Q: The target is a KTSC domain-containing protein from Photobacterium, with this sequence: MINWITVESNSIRKVGYNETKNELYVDMGQRQPYCVFSEVSKYAFYHFASAESIEDHFNSHIKPVYSQVIV

The starting design is an antibody Fv: VH: QVQLQQSGPRLVRPSQTLSLTCAISGDSVTSSRIAWSWIRQSPSRGLEWLGRTLYIIKWFNDYAVSVKSRITVNPDTSRNQFTLQLNSVTPEDTALYYCARIVLILYSEILDYWGQGTLVTVSS VL: QSALTQPASVSGSPGQSITISCTGTSSDSKYMDTATWYQQHPDKAPKVLLYYVSERASGVSSRFSGSKSGNTASLTISGLQAEDQADYHCSSQPGNDRPVFGGGTKLTVL

The two are predicted to dock like this:
């Protein structure tokens, strides 16, 4: 089950986490497919979802760190 | 200065519900990257993490597998406190109960401020 | 039984160094990457000393240091003082799991 949070950001609409699969979901806006990242801990998700800037955190700590699964 | 003040009964009968309250001063129950937890300590089991509540736009709760079917941790934003409810207690639930503040760091939790502790005895 | 194994007791004399071990139940070398240590004096709540194996919490003396080898984390107290007499608890959060604690170690300063 994916736990979704709506966030305040210019380019990211919501973030989701699947605890069973350790997968992070990033909705890049209304006309973009979800980005899916593998091997993401729930603590990395909590840090991301609570970041002061969702966009800065994504570009600094998510995108360069985790492998993206192609959907 | 963050302080956690516990309250609640010290004697509970078997099969009843154990309820404890932790009042927060110097911080908010909805603070970013902060979670609020209950831990218990007994001679036979040592320290045992029970569960916590976490606010990120909405509430996320997590509970230890050993008590998951019986436990609820409830935040109360209007009173700036959180509570433990443990249902259907037995003498095995006799322990010193602490509330604690969790700082969420990358990959783990740090329990940096603790309440004074409440010794709860479950006995007829 | 505790998920993390600690010795039940250790002792040392003032000025000496002592080491307390904490071993996870898995052979996975990452199991103890989140090792955290707490000090507990009698009738008091635990106080965090170290996290991430070796990072000292704010206000903690440099006499407390930590290390890890495989799935065993170690707390070392150098320049042992009478005030160090307390119970010491280790914890970790392997993988995406909840925190687990060791059984605790009673340190006696002779």
């Amino acid at each position: 089950m994916i736990n979704w949070i709506t966030v305040e950001s210019n380019s990211i609409r919501k973030v989701g986490y699947n605890e069973t699969k350790n997968e992070l979901y990033v909705d890049m806006g209304q006309r973009q497919p979800y980005c899916v990242f593998s091997e993401v801990s729930k603590y990395a998700f909590y840090h991301f979802a609570s970041a002061e800037s969702i966009e800065d955190h994504f570009n600094s700590h998510i995108k360069p760190v985790y492998s993206q699964v192609i959907v | 200065q963050v302080q956690l003040q516990q309250s609640g009964p010290r004697l509970v009968r078997p099969s009843q519900t154990l309820s404890l309250t932790c009042a927060i001063s110097g911080d908010s129950v909805t603070s970013s990257r902060i979670a609020w937890s209950w831990i218990r300590q007994s001679p036979s089991r040592g320290l045992e993490w029970l569960g916590r509540t976490l606010y990120i736009i909405k509430w996320f709760n997590d509970y230890a597998v050993s008590v998951k079917s019986r436990i609820t941790v409830n935040p109360d934003t209007s009173r700036n406190q959180f509570t433990l409810q443990l249902n259907s207690v037995t003498p095995e639930d006799t322990a010193l109960y602490y509330c604690a503040r969790i700082v969420l760091i990358l990959y783990s939790e740090i329990l940096d401020y603790w309440g004074q502790g409440t010794l709860v005895t479950v006995s007829s | 039984q505790s998920a993390l194994t600690q010795p039940a007791s250790v002792s040392g004399s003032p000025g000496q160094s002592i080491t307390i071990s904490c071993t996870g139940t898995s052979s996975d070398s990452k199991y103890m990457d989140t090792a955290t240590w707490y000090q507990q004096h009698p009738d008091k709540a635990p106080k965090v000393l170290l996290y991430y194996v070796s990072e000292r919490a704010s206000g903690v003396s440099s006499r407390f240091s930590g290390s890890k080898s495989g799935n065993t984390a170690s707390l070392t107290i150098s320049g042992l003082q009478a005030e160090d007499q307390a119970d010491y608890h280790c914890s970790s959060q392997p993988g995406n799991d909840r925190p687990v604690f060791g059984g605790g170690t009673k340190l006696t300063v002779l």

How does it sit on the target?

A: The structures and binding effects here all come from computation rather than measurement. Numbering is sequential along each chain; H: and L: mark the binder's heavy and light chains, and unprefixed residues belong to the target.

The site is largely helical. In CDR-H2, H:Leu54, H:Ile56, H:Ile57 and H:Phe60 cover a patch around Ile5, Phe45 and Tyr46. CDR-H3 meets Tyr43, Tyr46 and His47, while H:Arg33 of CDR-H1 hydrogen-bonds to His47 and Ser50. CDR-L3 reaches Lys42 and Tyr43, and framework residue H:Asp62 forms a salt bridge with Lys42.

Q: What happens in the first round, with H:R33H, H:I56M, H:I57S and H:L106F?

A: Predicted affinity decreases, so the start remains the parent sequence. The variant cannot be placed reliably. Histidine may be too short to keep the hydrogen bonds of H:Arg33, but three hydrophobic interface residues change with it, so the cause stays open.

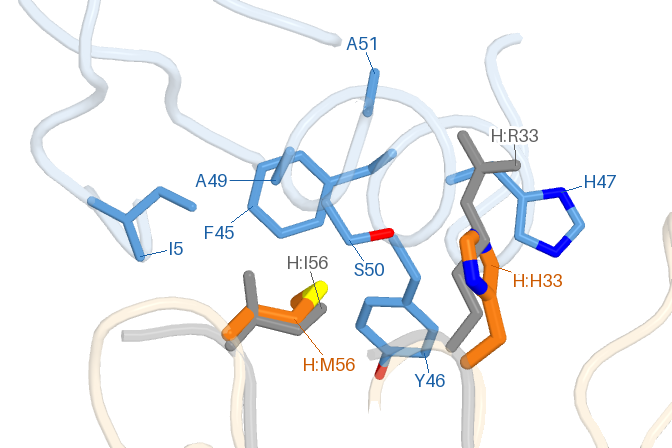
H:I56M and H:R33H near Ile5, Tyr46, His47 and Ser50, with old side chains gray, new ones orange and target residues blue. In every panel, a dashed line is a polar contact in that particular model; the text follows the consensus of the predictions, so the two can differ.

Q: What about H:R52V, H:L54I and H:F60N, all in CDR-H2?

A: This is expected to be a weaker binder, and it is dropped. In the parent, H:Arg52 and H:Leu54 engage Tyr46, and H:Phe60 lies against Asn3, Ile5 and Phe45. The new pose is uncertain, though losing that ring's nonpolar surface plausibly contributes.

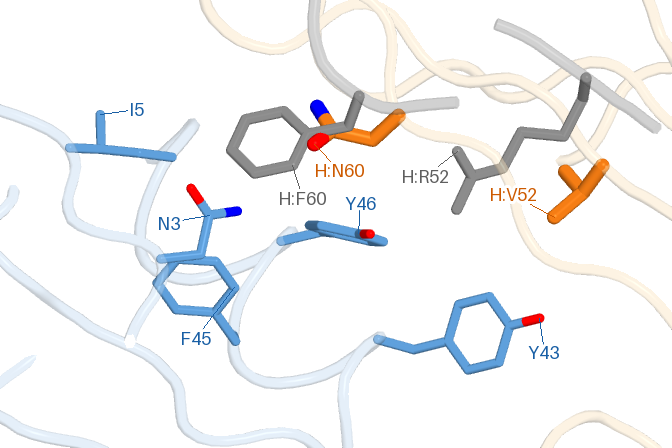
H:F60N and H:R52V beside Ile5, Tyr43, Phe45 and Tyr46.

Q: And H:I56V with H:L104F and H:E109D?

A: The set is predicted to weaken binding and is not kept. It shortens H:Ile56, which reaches Ile5 and Ala49, and H:Glu109, which hydrogen-bonds to Tyr43, while enlarging H:Leu104 beside Tyr46. Size may matter even when chemistry is conserved, but there is no dependable pose to show it.

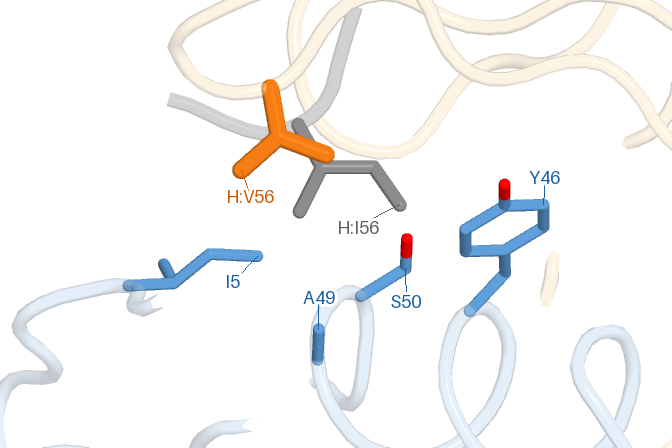
H:I56V among Ile5, Tyr46, Ala49 and Ser50.

Q: What does H:Y107D do alone in CDR-H3?

A: The modelled interface improves, and this becomes the parent sequence. The tyrosine only grazes Ser41, Tyr43 and Tyr66, whereas aspartate hydrogen-bonds to Ser41. In this setting, a defined polar contact seems to outweigh the loss of H:Leu106's contact with Ala44 and L:Asn96's bond to Asn22.

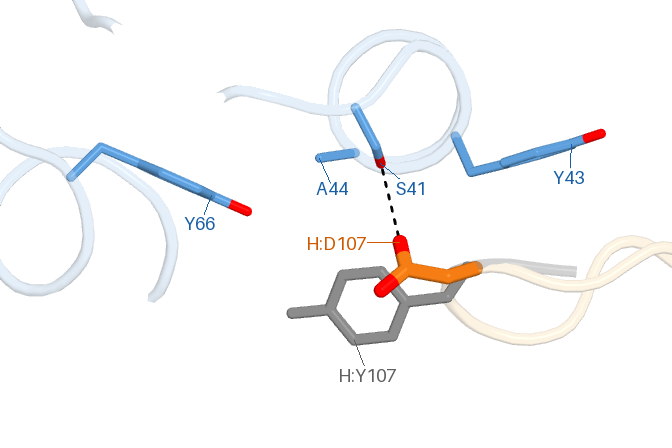
H:Y107D with Ser41, Tyr43, Ala44 and Tyr66.

Q: How does H:E109F fare in the same loop?

A: Predicted affinity decreases sharply, so the parent stands. The glutamate both rests against Tyr43 and hydrogen-bonds to it. Phenylalanine cannot make that bond, which this particular parent may depend on; where the ring settles is unresolved.

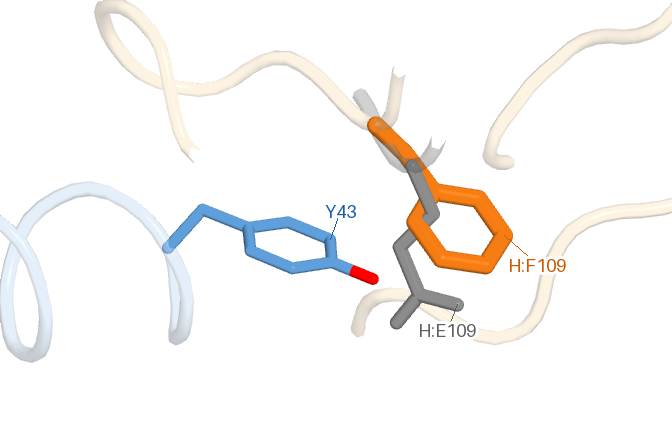
H:E109F next to Tyr43.

Q: What follows from H:S32Q, H:I56F and H:I57H?

A: The modelled interface deteriorates badly, and none is retained. H:Ser32 is peripheral, but H:Ile56 fits against Tyr46, Ala49 and Ser50, and H:Ile57 against Ile5. Rings may be too bulky here, although no trustworthy pose supports that inference.

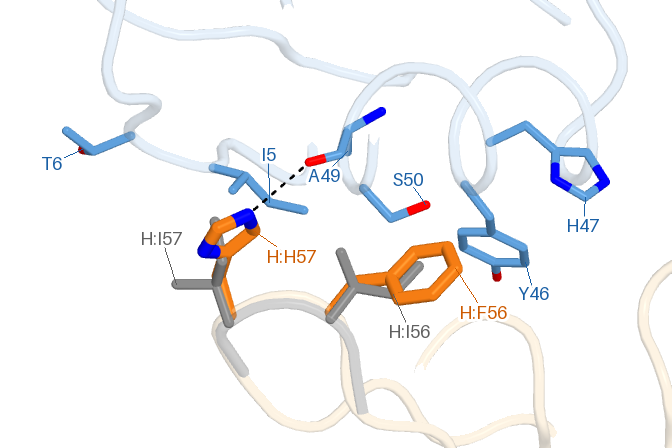
H:I56F and H:I57H near Ile5, Tyr46, Ala49 and Ser50.

Q: And from H:F60Y, H:L104Q, H:I105S and H:E109V?

A: A much weaker binder is expected, leaving the parent unchanged. The first three substitutions add polarity around Phe45, Tyr46 and His47, and valine removes a hydrogen-bonding partner of Tyr43. With the variant's placement unclear, their effects cannot be separated.

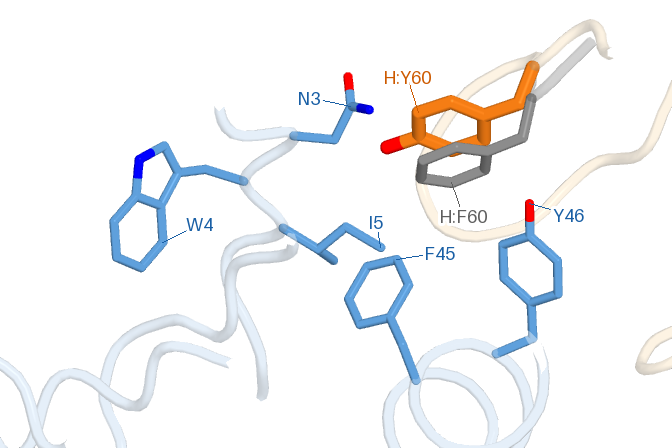
H:F60Y laid onto the parent's pose, with Asn3, Ile5, Phe45 and Tyr46.

Q: What about H:L106E by itself?

A: It is predicted to strengthen binding and joins the parent sequence. Either residue at this CDR-H3 position bonds to His47 through its own backbone, so the direct contacts do not explain the gain. Neighbouring H:Asp107 now leans against Tyr43, suggesting a small adjustment of the loop.

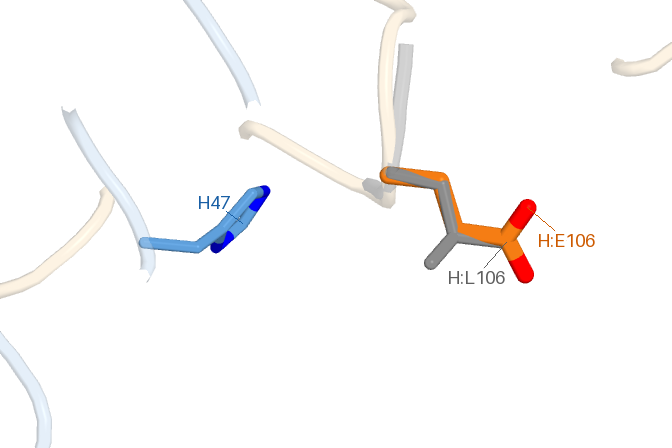
H:L106E beside His47.

Q: How does the round with H:S32Y, H:L54V, H:L104Y and H:E106L turn out?

A: Predicted affinity decreases greatly, and the set is discarded. It undoes the previous substitution and resizes H:Leu54 and H:Leu104, both in contact with Tyr46. A poorer fit around that ring is plausible, but the new contacts cannot be read with confidence.

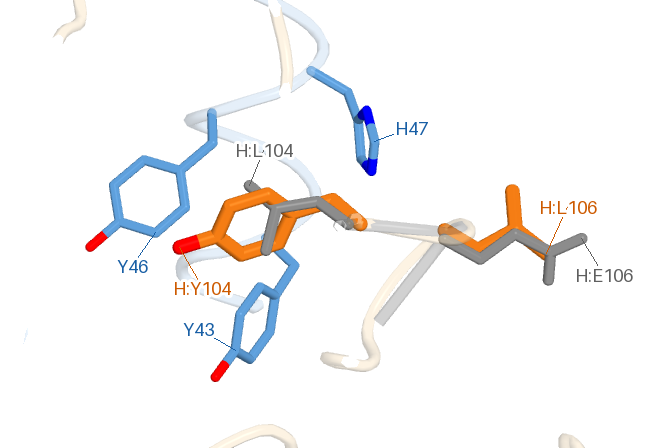
H:L104Y and H:E106L laid onto the parent's pose, with Tyr43, Tyr46 and His47.

Q: What do H:I57S, H:I102E and L:R98N do together?

A: The modelled interface improves, and all three carry forward. In CDR-L3, L:Arg98 only brushes Lys42, while asparagine hydrogen-bonds to it and takes away a nearby positive charge. H:Ser57 largely lets go of Ile5, and H:Glu102, like the isoleucine it replaces, makes no lasting contact.

Elsewhere, H:Asp62 takes over from H:Arg52 in bonding to Tyr46, and H:Glu106 loses its backbone bond to His47. Better pairing with Lys42 is a reasonable explanation, though no substitution is isolated.

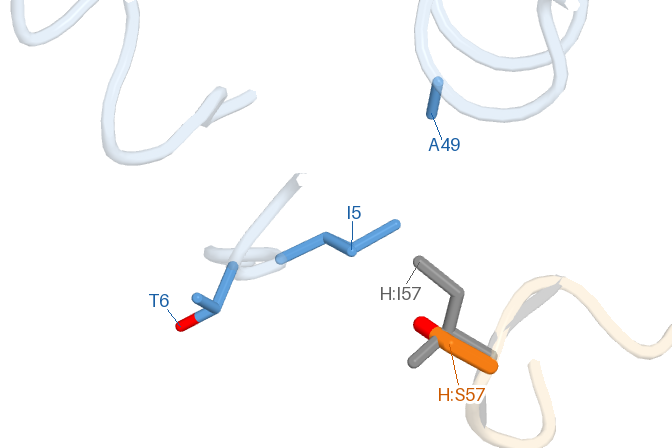
H:I57S near Ile5, Thr6 and Ala49.

Q: What about H:K58Q, H:D107Y, H:E109F and L:E55K?

A: Predicted affinity increases, making this the parent sequence. H:Tyr107 trades the aspartate's Ser41 bond for contact with Tyr43, Ala44 and His47. H:Phe109 gives up the glutamate's hydrogen bond but lies against both Tyr43 and Tyr46. H:Gln58 keeps the lysine's bond to the Trp4 backbone, and L:Lys55 stays off the interface.

Both aromatic residues fared worse in earlier backgrounds, so context appears to matter. L:Asn98 now hydrogen-bonds to Tyr43, perhaps relieving the need for H:Glu109 and letting the rings cover the helix together.

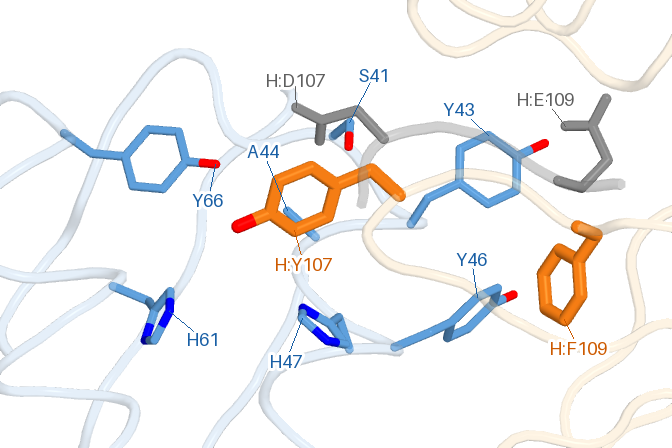
H:D107Y and H:E109F with Ser41, Tyr43, Ala44, Tyr46 and His47.

Q: What comes of H:S57T, H:L104S and H:E106Q?

A: They are predicted to weaken binding severely and are left out. H:Leu104 presses against Tyr46 and His47, whereas serine scarcely reaches His47. The other two positions make only marginal contact before or after, so lost leucine packing is the likeliest cause, although H:Gln58 also loses its bond to Trp4.

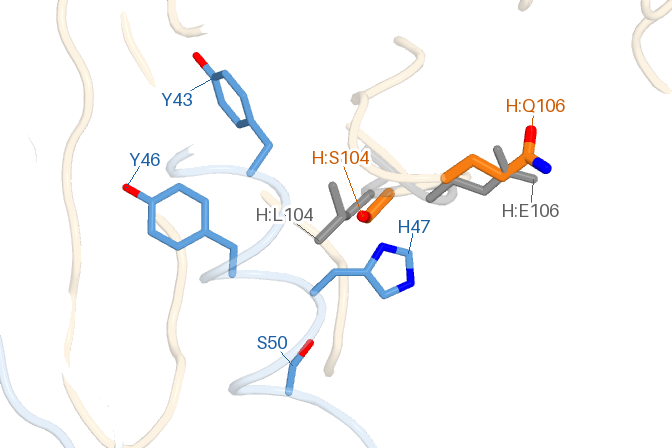
H:L104S and H:E106Q near Tyr43, Tyr46, His47 and Ser50.

Q: And H:S32H in CDR-H1?

A: Predicted affinity is essentially unchanged, so the parent keeps serine. Histidine rests on Ser50 and hydrogen-bonds to its backbone, where serine makes only glancing contact. The added contacts bring no clear benefit, possibly because burying polar groups has its own cost.

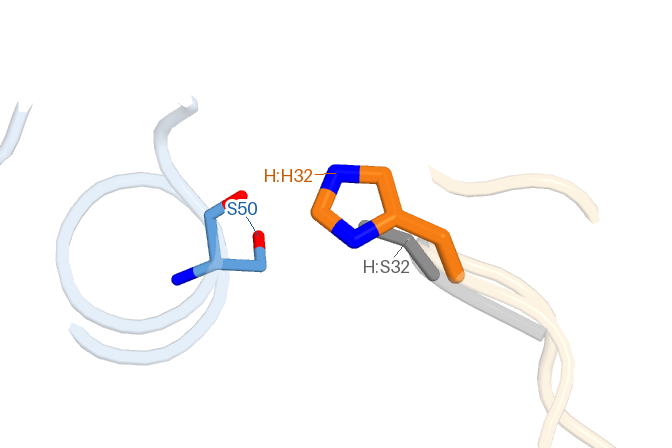
H:S32H beside Ser50.

Q: How do H:V29L, H:F60L and L:T34S compare with the parent?

A: The modelled interface deteriorates, and they are dropped. H:Phe60 spans Asn3, Ile5, Phe45 and Tyr46, but leucine retains only Tyr46, and the nearby H:Gln58 bond to Trp4 disappears. The other substitutions have no stable target contact, which points toward the missing ring without excluding indirect effects.

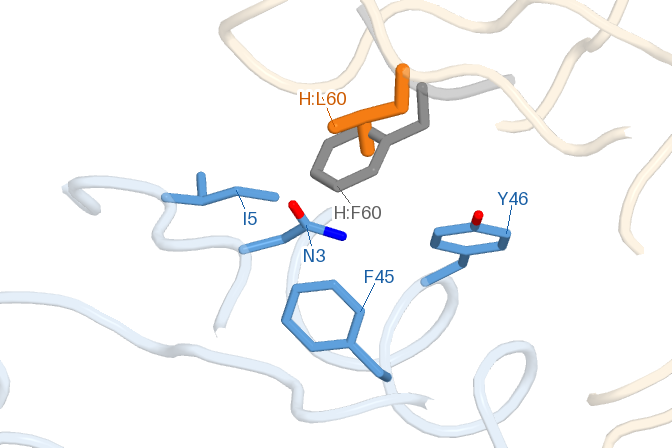
H:F60L with Asn3, Ile5, Phe45 and Tyr46.

Q: What about H:I110V, L:Q93E and L:N98D?

A: This variant is expected to be a weaker binder, so the parent holds. L:Asn98 hydrogen-bonds to Lys42 and Tyr43, while aspartate holds neither, despite a charge that might seem to suit lysine. L:Glu93 preserves the glutamine's contact with Tyr43, and H:Val110 is outside the interface. The lost bonds probably contribute.

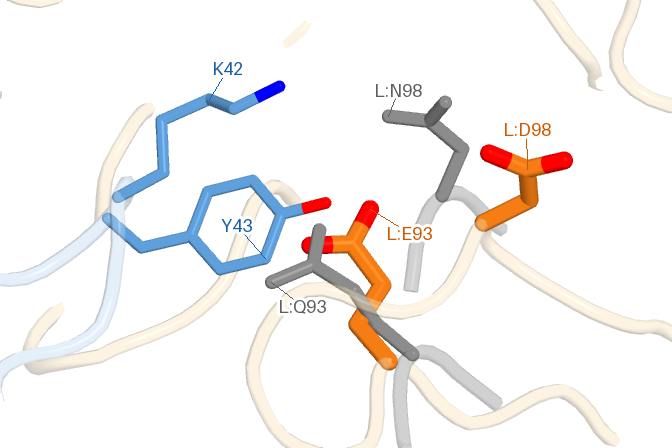
L:Q93E and L:N98D near Lys42 and Tyr43.

Q: What is the effect of H:E106D?

A: Modelled binding stays about level, and glutamate is retained. Both acids only skim Tyr43 and His47, so their length seems to matter little. Contact with Ile5 shifts from H:Ile56 to H:Gln58.

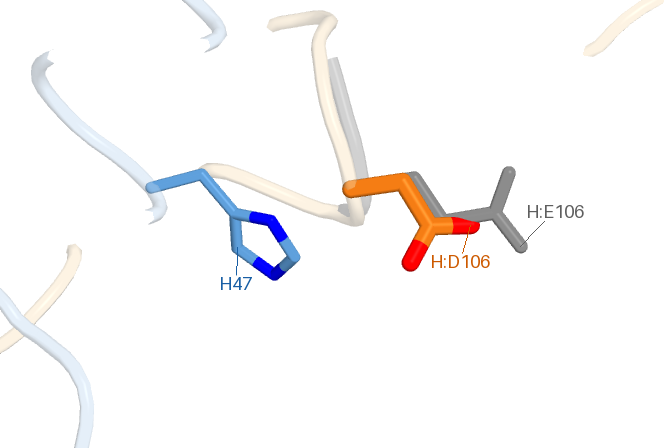
H:E106D next to His47.

Q: And H:R52N, H:F60M, H:Y107K and L:G95L?

A: Predicted affinity decreases steeply, and nothing carries forward. The set removes H:Phe60's ring from the Phe45 patch and H:Tyr107's from Tyr43, Ala44 and His47, while altering two residues at the edge of Tyr43. No reliable pose emerges, so lost aromatic packing is only a likely reason.

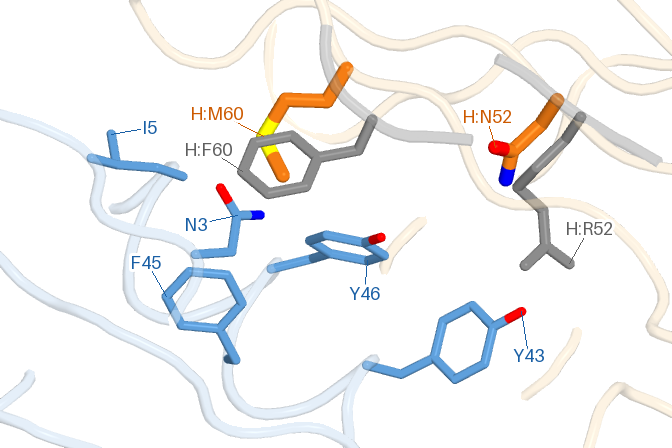
H:F60M and H:R52N with Ile5, Tyr43, Phe45 and Tyr46.

Q: What happens with H:L54I, L:K55T, L:Q93E and L:G95N?

A: The combination is predicted to weaken binding, and the parent stays. H:Ile54 still meets Tyr46, L:Glu93 still meets Tyr43, and L:Thr55 remains out of contact. L:Asn95 loses only the glycine's faint contact with Tyr43, so the contacts leave this result unexplained.

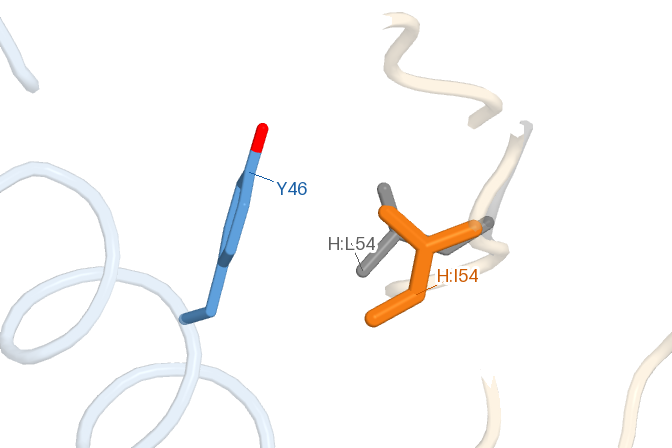
H:L54I against Tyr46.

Q: Which design ranks highest overall?

A: It is the parent sequence formed in the round with H:K58Q, H:D107Y, H:E109F and L:E55K: VH: QVQLQQSGPRLVRPSQTLSLTCAISGDSVTSSRIAWSWIRQSPSRGLEWLGRTLYISQWFNDYAVSVKSRITVNPDTSRNQFTLQLNSVTPEDTALYYCAREVLIEYSFILDYWGQGTLVTVSS VL: QSALTQPASVSGSPGQSITISCTGTSSDSKYMDTATWYQQHPDKAPKVLLYYVSKRASGVSSRFSGSKSGNTASLTISGLQAEDQADYHCSSQPGNDNPVFGGGTKLTVL

It is expected to be a far stronger binder than the start, and its interface is confidently modelled. It carries H:I57S, H:K58Q, H:I102E, H:L106E, H:E109F, L:E55K and L:R98N, with H:Tyr107 back as it began.

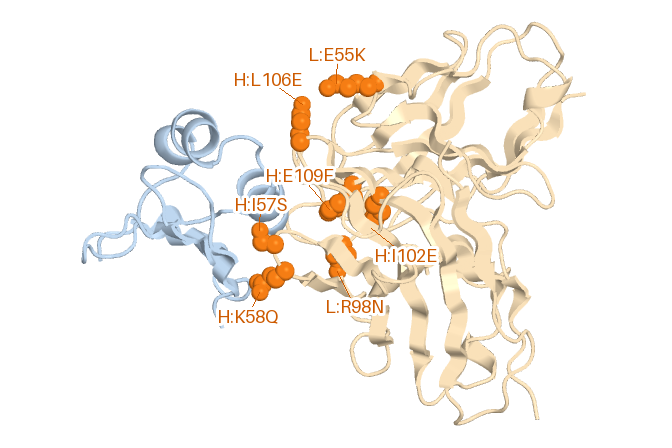
The whole final complex, with the target pale blue, the binder pale orange and side chains that differ from the start as orange spheres.

Q: What does this target want from a binder?

A: The predictions favor hydrophobic and aromatic cover over Tyr43, Tyr46 and His47, supplied by H:Leu104, H:Tyr107 and H:Phe109. H:Leu54, H:Ile56 and the ring of H:Phe60 continue that cover from Tyr46 toward Ile5 and Phe45. Around it they favor matched polar partners: H:Arg33 for His47 and Ser50, acidic H:Asp62 for Lys42 and Tyr46, the neutral amide of L:Asn98 for Lys42 and Tyr43, and a donor such as H:Gln58 for the Trp4 backbone. Either acid serves at heavy-chain position 106.

They disfavor variants that replace H:Phe60, resize H:Ile56 or H:Leu104, or put a charge in place of L:Asn98, although that evidence comes from combined substitutions. H:Tyr107 and H:Phe109 are favored only in the company of other changes, so each is best judged together with its neighbours around Tyr43.